Biochemist: The target is a DUF2750 domain-containing protein, and the site mixes glutamates with exposed aromatic rings. How does a nanobody cover those greasy surfaces without leaving charged groups stranded away from water?

The target sequence: MSQESESYYEGCEERYGAFIDAVAESREVWILVNEGGAFLKIYAEEEDFEYLPVWPDSDSAAQYAQGESGLVPHSVALPEFMKRWVEGLTQDKLEVGVWPGEDGSVWVLSPEELKAELTEVLSGF

The starting nanobody: QVQLQESGGGLVQAGGSLRLSCAASGSVIRKYIITWYRQAPGKQREWVATMLLFRPPEYASSVEGRFTLSRDNAKNTVYLQMNSLKPEDTAVYYCNLRRRSRDYWGQGTQVTVSS

Structure prediction before any mutation:
Amino acid sequence: MSQESESYYEGCEERYGAFIDAVAESREVWILVNEGGAFLKIYAEEEDFEYLPVWPDSDSAAQYAQGESGLVPHSVALPEFMKRWVEGLTQDKLEVGVWPGEDGSVWVLSPEELKAELTEVLSGF
Amino acid sequence: QVQLQESGGGLVQAGGSLRLSCAASGSVIRKYIITWYRQAPGKQREWVATMLLFRPPEYASSVEGRFTLSRDNAKNTVYLQMNSLKPEDTAVYYCNLRRRSRDYWGQGTQVTVSS
Repeated sequence: MSQESESYYEGCEERYGAFIDAVAESREVWILVNEGGAFLKIYAEEEDFEYLPVWPDSDSAAQYAQGESGLVPHSVALPEFMKRWVEGLTQDKLEVGVWPGEDGSVWVLSPEELKAELTEVLSGF
Repeated sequence: QVQLQESGGGLVQAGGSLRLSCAASGSVIRKYIITWYRQAPGKQREWVATMLLFRPPEYASSVEGRFTLSRDNAKNTVYLQMNSLKPEDTAVYYCNLRRRSRDYWGQGTQVTVSS
């Protein structure tokens, strides 16, 4: 694997790890919503799937929304995310995309996989 | 818990084509670093090609222009299209999926290219 592809993978893996740690501490997941309350979804055209982008904090979400009026950071409490959002995203066939980078790198996983990882971290192993 | 099944190998004449498949169960294949390796008898394992999400495929110089990686997400399967095959392409071909510290390997599929 080339150095460019390794850096791409390591970048999103590092942000994913930092996201997990931040969410485990803050008990919040950040998303972007418009004025009507609809959340931002991203369509990965070449891969033909959609994902909900998520961030560890308001500042990171706001930085992504830079230059897009009408999108604002919105926090989802972790219990609500684990119970309601995971089920809803699964029903809507949405993946989760953690902390998209400027190079387009993003760690993608299913809502159930994210729930499982957060549950593991919160159990203190 | 992820299991891989390679298939599509066989005997083919030089200049011919084969398509190898790597079907995954237990997880969604597009999330992994997907790599094909090959190993000829008495030789070390050789990197052939790599694909990861949102990056173009990468190939060893010995196969570039002749081999093409592709992915069918609906079938949870990766393909290695091998064209203009040469006797030196004869090997057991292995599919590898990697994500974080986890590696998954198939059993391999034999490709034999006769002159």

Structural biologist: That depends largely on its binding loops, CDR1 to CDR3. Every structure here is computed, and every verdict on binding is a prediction, not a measurement. Numbering runs sequentially along each chain, without an antibody scheme. Each candidate is built from and compared with the reference, the best design so far.

Biochemist: The first candidate changes the binder's Lys31 to Val in CDR1, and Leu53 to Arg and Glu58 to Tyr in CDR2.

Structural biologist: It ranks far worse, with no reliable docking arrangement. In the reference, Lys31 forms a salt bridge with target Glu113, Leu53 lies against target Glu47, Phe49 and Val108, and Glu58 hydrogen-bonds to target Ser2 and Ser5. Any of these could be the costly one to disturb.

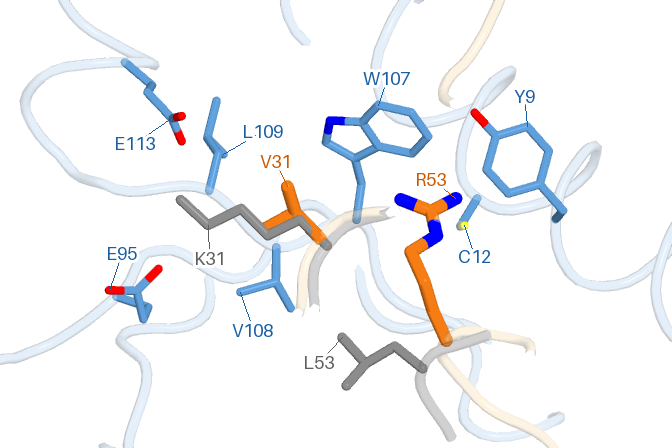
Leu53 to Arg and Lys31 to Val, overlaid on the reference pose near target Val108 and Glu113, with old side chains gray, new ones orange and target residues blue. Here and below, any dashes link polar atoms that lie close in one sampled model; the text goes by what most predictions agree on, which may be fewer bonds.

Biochemist: What about Ser27 to Tyr and Ile33 to Glu in CDR1, with Leu53 to Pro?

Structural biologist: Predicted affinity is far lower, and the binder's placement is uncertain. Ser27 only grazes the target, but Ile33 rests on target Met1 and Tyr9, where a charge may be unwelcome. Proline could also distort CDR2.

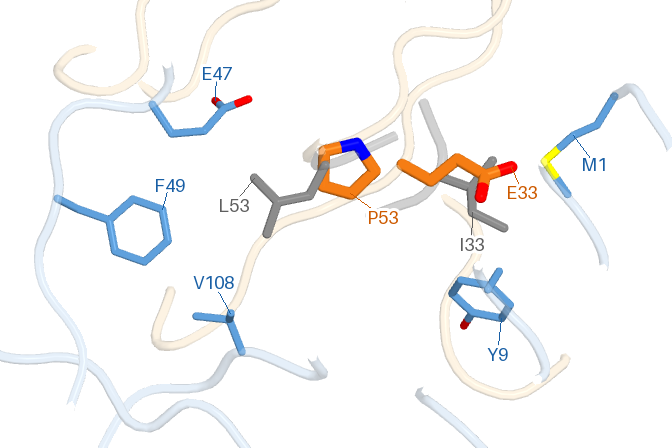
Leu53 to Pro and Ile33 to Glu on the reference pose, near target Met1, Tyr9 and Phe49.

Biochemist: And Ser27 to Asp, Leu52 to Phe and Arg55 to Lys?

Structural biologist: This ranks far worse, again without a trustworthy model. In CDR2 of the reference, Leu52 touches target Tyr9, while Arg55 lies along target Glu4 and Tyr8 and hydrogen-bonds to Ser5. Lysine keeps the charge but lacks arginine's flat guanidinium group, which may matter.

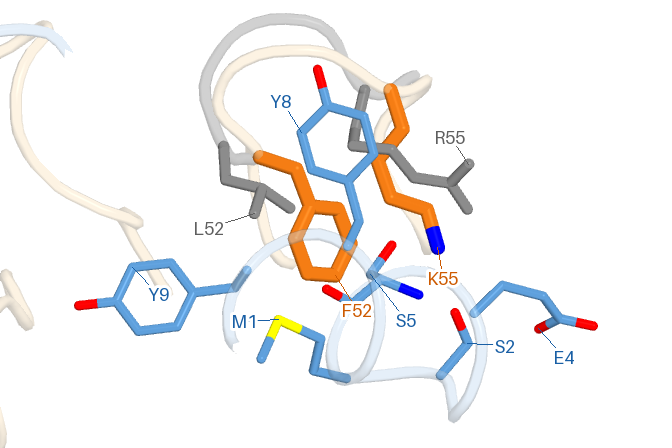
Arg55 to Lys and Leu52 to Phe on the reference pose, near target Ser5, Tyr8 and Tyr9.

Biochemist: Take Leu52 to Ile and Phe54 to Leu, plus Arg98 to Phe in CDR3.

Structural biologist: They are predicted to impair binding greatly, and no dependable complex emerges. Phe54 normally sits among target Tyr8, Ala44, Glu47, Phe49 and Val106, while Arg98 only brushes Met1 and Tyr9. Reshaping the CDR2 side chains might loosen the fit, but the substitutions cannot be separated.

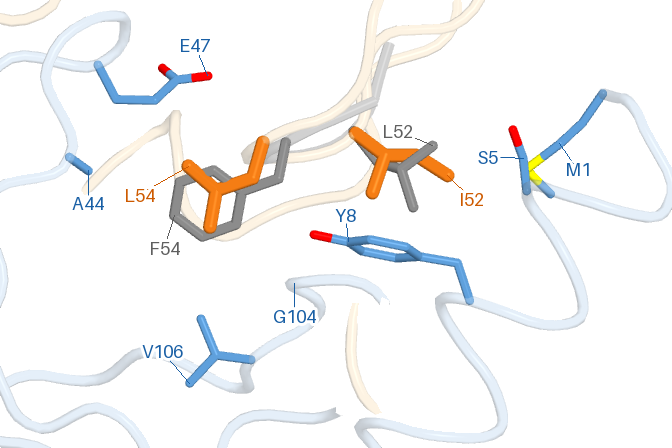
Phe54 to Leu and Leu52 to Ile, near target Tyr8, Ala44 and Val106.

Biochemist: How about Lys31 to His, with Arg100 to Pro and Ser101 to Arg in CDR3?

Structural biologist: This ranks better and becomes the reference. His31 trades lysine's salt bridge for hydrogen bonds to target Glu95 and Glu113, and nestles against Val108, Leu109 and Ser110. Pro100 gives up arginine's bonds to target Tyr9 and Glu117 but still covers Glu13, Tyr16 and Trp107. Arg101 just reaches target Val121, where serine had no steady contact. Histidine's compact polar ring plausibly suits this mixed surface, though the credit is shared.

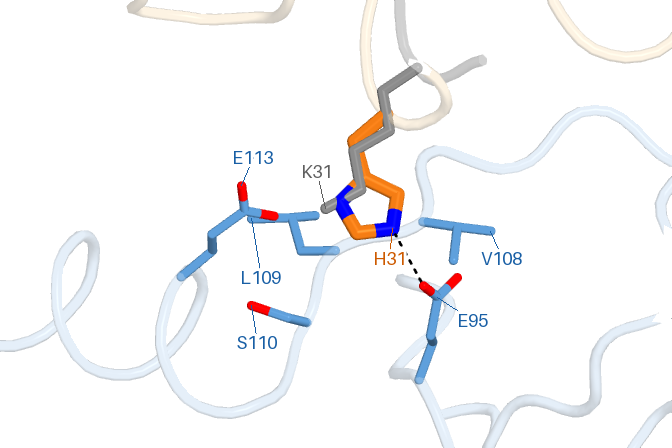
Lys31 to His, with target Glu95, Val108, Leu109, Ser110 and Glu113.

Biochemist: What does Tyr32 to Arg in CDR1 do alone?

Structural biologist: Predicted affinity falls sharply. Tyr32 only skims target Trp107, whereas arginine touches Leu109, bonds to the Val108 backbone and pairs with Glu113. However, the binder's His31 loses its Glu113 hydrogen bond and Ser110 contact, and its Arg30 leaves target Phe49. The new salt bridge seems to come at its neighbours' expense.

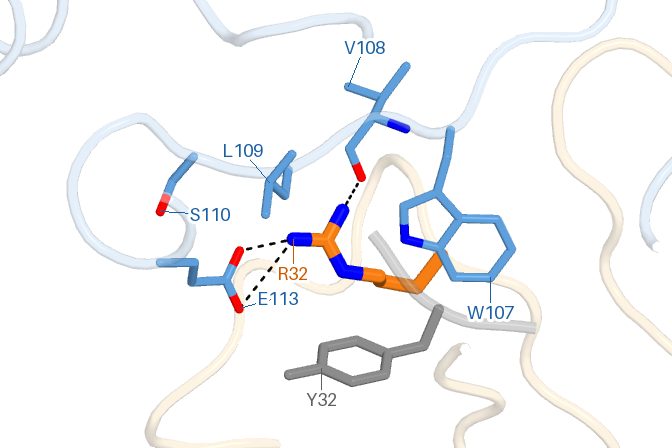
Tyr32 to Arg, with target Trp107, Val108, Leu109 and Glu113.

Biochemist: Suppose CDR2 takes Leu52 to Phe, Leu53 to Arg and Phe54 to Ile.

Structural biologist: That ranks far worse. Phe52 adds contact with target Ser5, and Arg53 swaps packing against Tyr9 and Trp107 for a salt bridge to Glu47. Ile54 touches Tyr8 but abandons Glu47, Phe49, Val106 and Val108. The added charge pair apparently cannot repay the lost nonpolar contact.

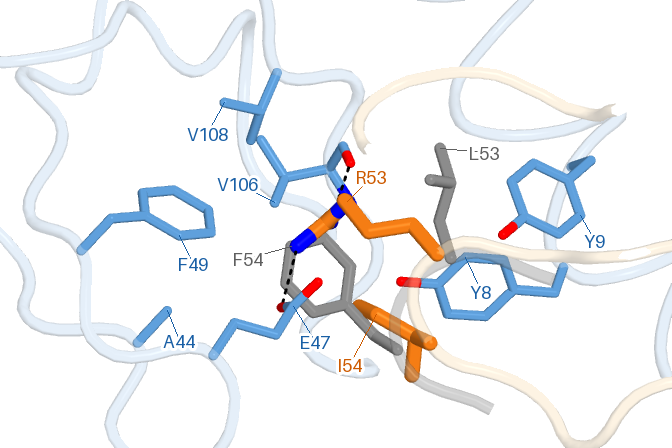
Leu53 to Arg and Phe54 to Ile, near target Tyr8, Glu47, Phe49 and Val106.

Biochemist: And Leu52 to Met, Phe54 to Gly and Arg99 to Gly?

Structural biologist: Predicted affinity is lower. Met52 exchanges target Tyr9 for Ser5, and Gly54 vacates the patch around Phe49. In CDR3, Gly99 forfeits arginine's salt bridges to target Glu113 and Glu117 and most of its contact with Trp107. Losing those large side chains is the likeliest cost.

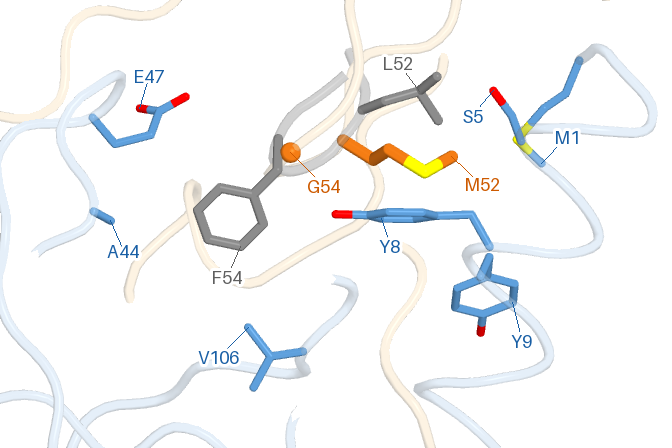
Phe54 to Gly and Leu52 to Met, near target Ser5, Tyr8, Tyr9 and Val106.

Biochemist: What of Arg30 to Met, Ile33 to Tyr and Glu58 to Asp?

Structural biologist: The candidate ranks worse. In CDR1, Met30 still touches target Phe49 but cannot keep the salt bridge to Glu95, and Tyr33 retains Tyr9 and Trp107 while losing Met1. The shorter Asp58 preserves the hydrogen bonds to target Ser2 and Ser5, with less packing. Several modest losses may add up.

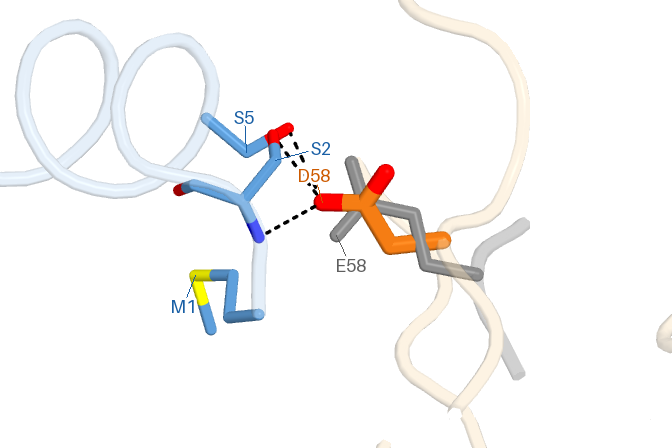
Glu58 to Asp, with target Met1, Ser2 and Ser5.

Biochemist: And Leu52 to Met by itself?

Structural biologist: It is predicted to improve binding, and this candidate is now the reference. Leucine touches target Met1 and Tyr9, while methionine lies along Ser5, Tyr8 and Tyr9. The binder's Leu53 shifts from target Tyr9 and Trp107 to Glu47 and Phe49, and its Phe54 gains Ala44. A flexible, unbranched chain probably lets CDR2 settle against the helix, a benefit apparently masked earlier by the glycines.

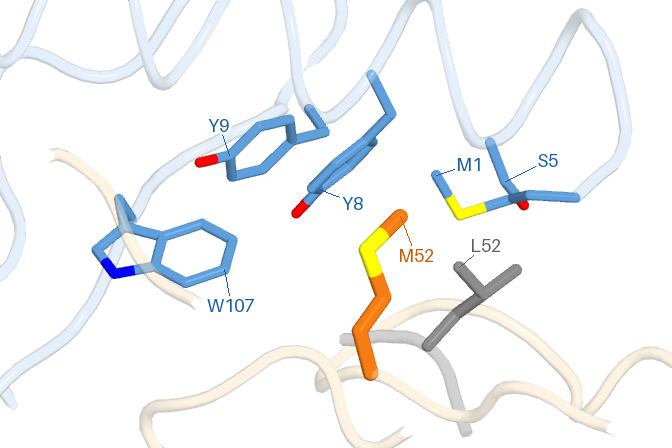
Leu52 to Met, with target Met1, Ser5, Tyr8 and Tyr9.

Biochemist: How do Ile33 to Val, Ile34 to Val and Arg98 to Lys fare?

Structural biologist: They rank better, and all carry forward into the reference. Val33 keeps isoleucine's contacts with target Tyr9 and Trp107, and position 34 has no steady target contact either way. Lys98 settles against Tyr9, which arginine only brushes. Slimmer side chains may fit more closely, but the contacts explain little.

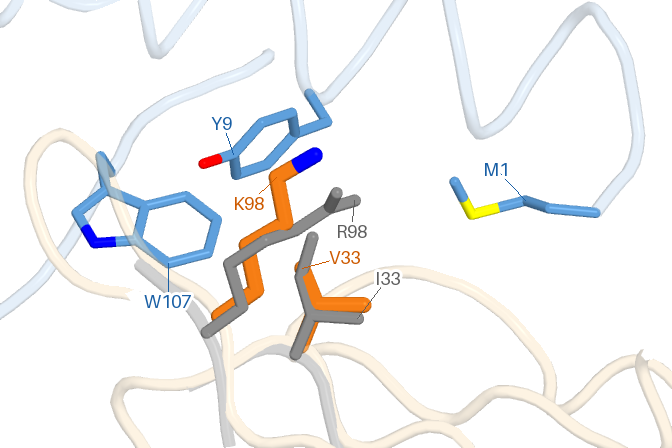
Ile33 to Val and Arg98 to Lys, with target Met1, Tyr9 and Trp107.

Biochemist: Consider His31 to Arg, Met52 to Glu and Arg99 to Gly.

Structural biologist: Predicted affinity is much lower, and the complex cannot be modelled with confidence. The substitutions remove histidine's ring from between target Glu95 and Glu113, put a charge where methionine meets Tyr8, and erase Arg99's salt bridges. Each could contribute.

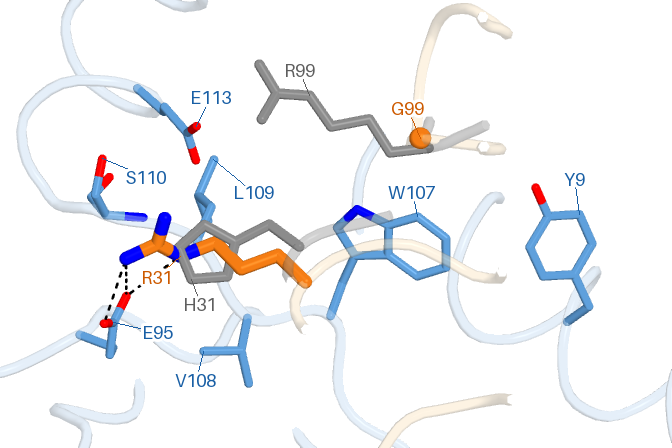
His31 to Arg and Arg99 to Gly on the reference pose, near target Glu95, Trp107 and Glu113.

Biochemist: What if His31 to Arg comes with Arg101 to Gly and Arg102 to Asn?

Structural biologist: It ranks far worse. Arg31 forms salt bridges with target Glu95 and Glu113 but loses Val108. In the current reference, Arg101 and Arg102 both pair with target Glu117 and Glu120, and Arg101 also touches Tyr16. Glycine and asparagine surrender all that, so stripping positive charge from CDR3 is a plausible cause.

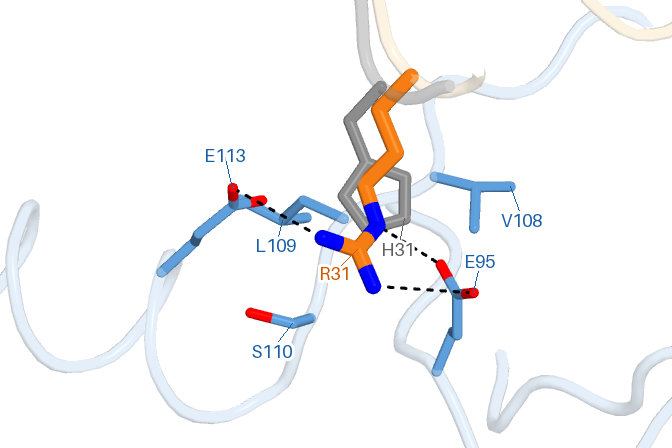
His31 to Arg, with target Glu95, Val108, Leu109 and Glu113.

Biochemist: And Leu53 to Met, Arg55 to Gly and Arg101 to Thr?

Structural biologist: These are predicted to impair binding severely. Met53 moves from target Glu47 and Phe49 to Trp107 and Val108, Gly55 lets go of Glu4, Ser5 and Tyr8, and Thr101 offers Glu117 a hydrogen bond in place of arginine's salt bridges. The binder's framework Arg71 also loses its pairing with target Glu47, suggesting that the disruption spreads.

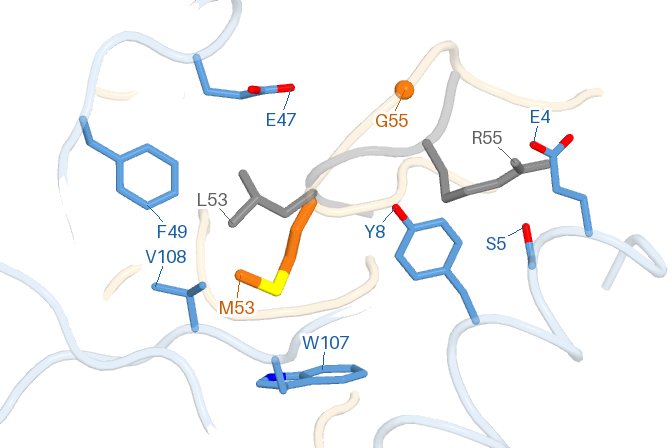
Leu53 to Met and Arg55 to Gly, near target Ser5, Tyr8, Phe49 and Trp107.

Biochemist: What happens with Ser27 to Phe, Val33 to Ile and Phe54 to Ser?

Structural biologist: The ranking is far worse. Phe27 loses the hydrogen bond that serine now makes to target Glu113, while Ile33 keeps valine's partners. Ser54 makes a backbone hydrogen bond to target Tyr8 but leaves Ala44, Phe49, Val106 and Val108. Such a small polar residue probably covers that patch poorly.

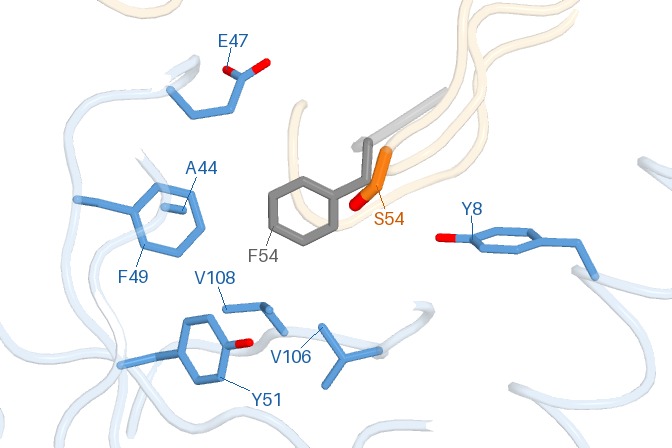
Phe54 to Ser, with target Tyr8, Ala44, Phe49, Val106 and Val108.

Biochemist: How about Val28 to Pro in CDR1, Arg55 to Phe and Arg102 to Asp?

Structural biologist: Predicted affinity drops. Proline has no amide hydrogen, and Val28's backbone bond to target Glu113 disappears. Phe55 still lies along target Glu4 and Tyr8 but cannot hydrogen-bond to Ser5. Asp102 loses the salt bridges to Glu117 and Glu120, which probably repel it.

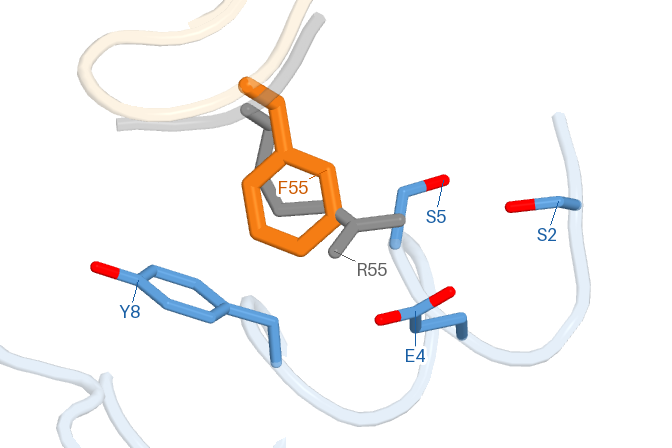
Arg55 to Phe, with target Glu4, Ser5 and Tyr8.

Biochemist: And Tyr32 to Phe, Phe54 to Leu and Arg102 to Lys?

Structural biologist: This ranks about level, so the reference stands. Phe32 skims target Trp107 as tyrosine does. Leu54 covers less of the patch but keeps Phe49 and adds a backbone hydrogen bond to Glu47. Lys102 pairs with Glu120, though no longer with Glu117. Preserving each residue's chemical character seems to suffice here.

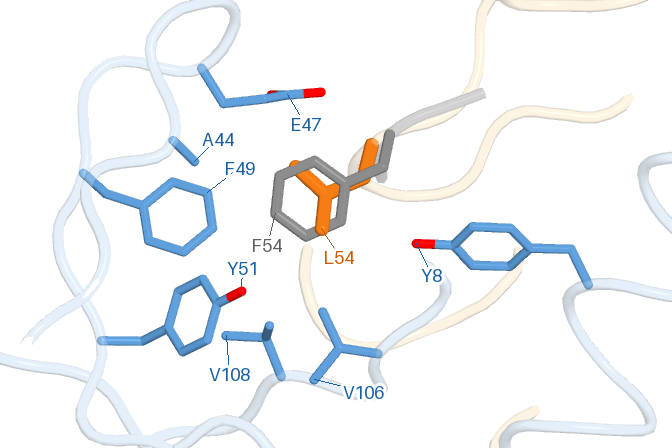
Phe54 to Leu, with target Ala44, Glu47, Phe49 and Val106.

Biochemist: What about Phe54 to Leu with Arg30 to His and Lys98 to Asn?

Structural biologist: That ranks far worse. His30 leaves target Phe49 and turns the Glu95 salt bridge into a hydrogen bond. Asn98 hydrogen-bonds to Tyr9 instead of resting against it, and Leu54 now holds Glu47 but not Phe49. Since leucine is tolerated in the previous candidate, its companions or the combination seem responsible.

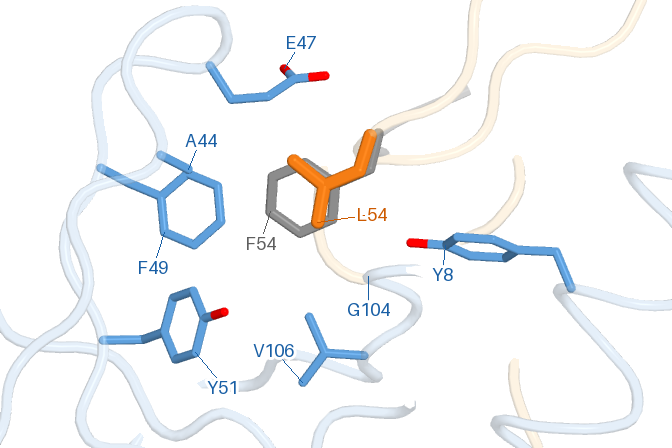
Phe54 to Leu, with target Tyr8, Glu47, Phe49 and Val106.

Biochemist: Which design comes out best overall?

Structural biologist: The one combining Lys31 to His, Ile33 to Val, Ile34 to Val, Leu52 to Met, Arg98 to Lys, Arg100 to Pro and Ser101 to Arg. It ranks far better than the start, with a confidently predicted interface.

Its sequence: QVQLQESGGGLVQAGGSLRLSCAASGSVIRHYVVTWYRQAPGKQREWVATMMLFRPPEYASSVEGRFTLSRDNAKNTVYLQMNSLKPEDTAVYYCNLKRPRRDYWGQGTQVTVSS

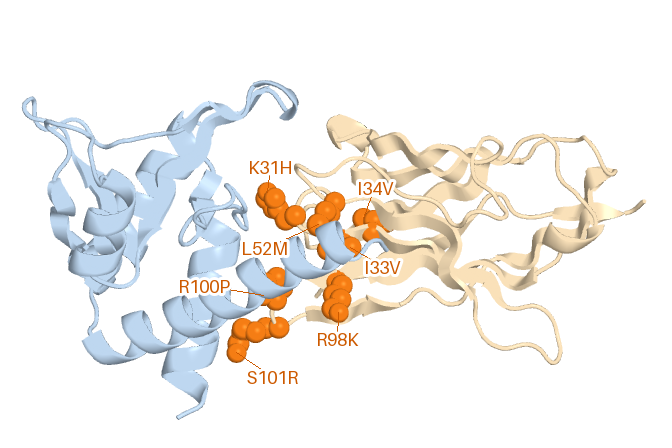
The final complex, with the target pale blue, the binder pale orange and side chains that differ from the start as orange spheres.

Biochemist: So what does this target want from a binder?

Structural biologist: The predictions favor nonpolar cover with polar partners alongside. In CDR2, that means methionine at 52 against target Tyr8, leucine at 53, and phenylalanine, or sometimes leucine, at 54 by target Phe49. Arg55 and Glu58 hydrogen-bond near the target's amino terminus.

In CDR1, they favor Arg30 and His31 facing target Glu95, with His31 also reaching Glu113, and a small hydrophobic residue at 33 over Tyr9 and Trp107. In CDR3, Lys98 and Pro100 cover aromatic rings, while positive side chains at 99, 101 and 102 meet target Glu113, Glu117 and Glu120.

They argue against arginine at 32 and, less firmly because the substitutions come in groups, against charges at 33, 52 or 53, tiny residues at 54, and removing CDR3's positive charges. Above all, avoid adding a salt bridge that displaces the contacts around it.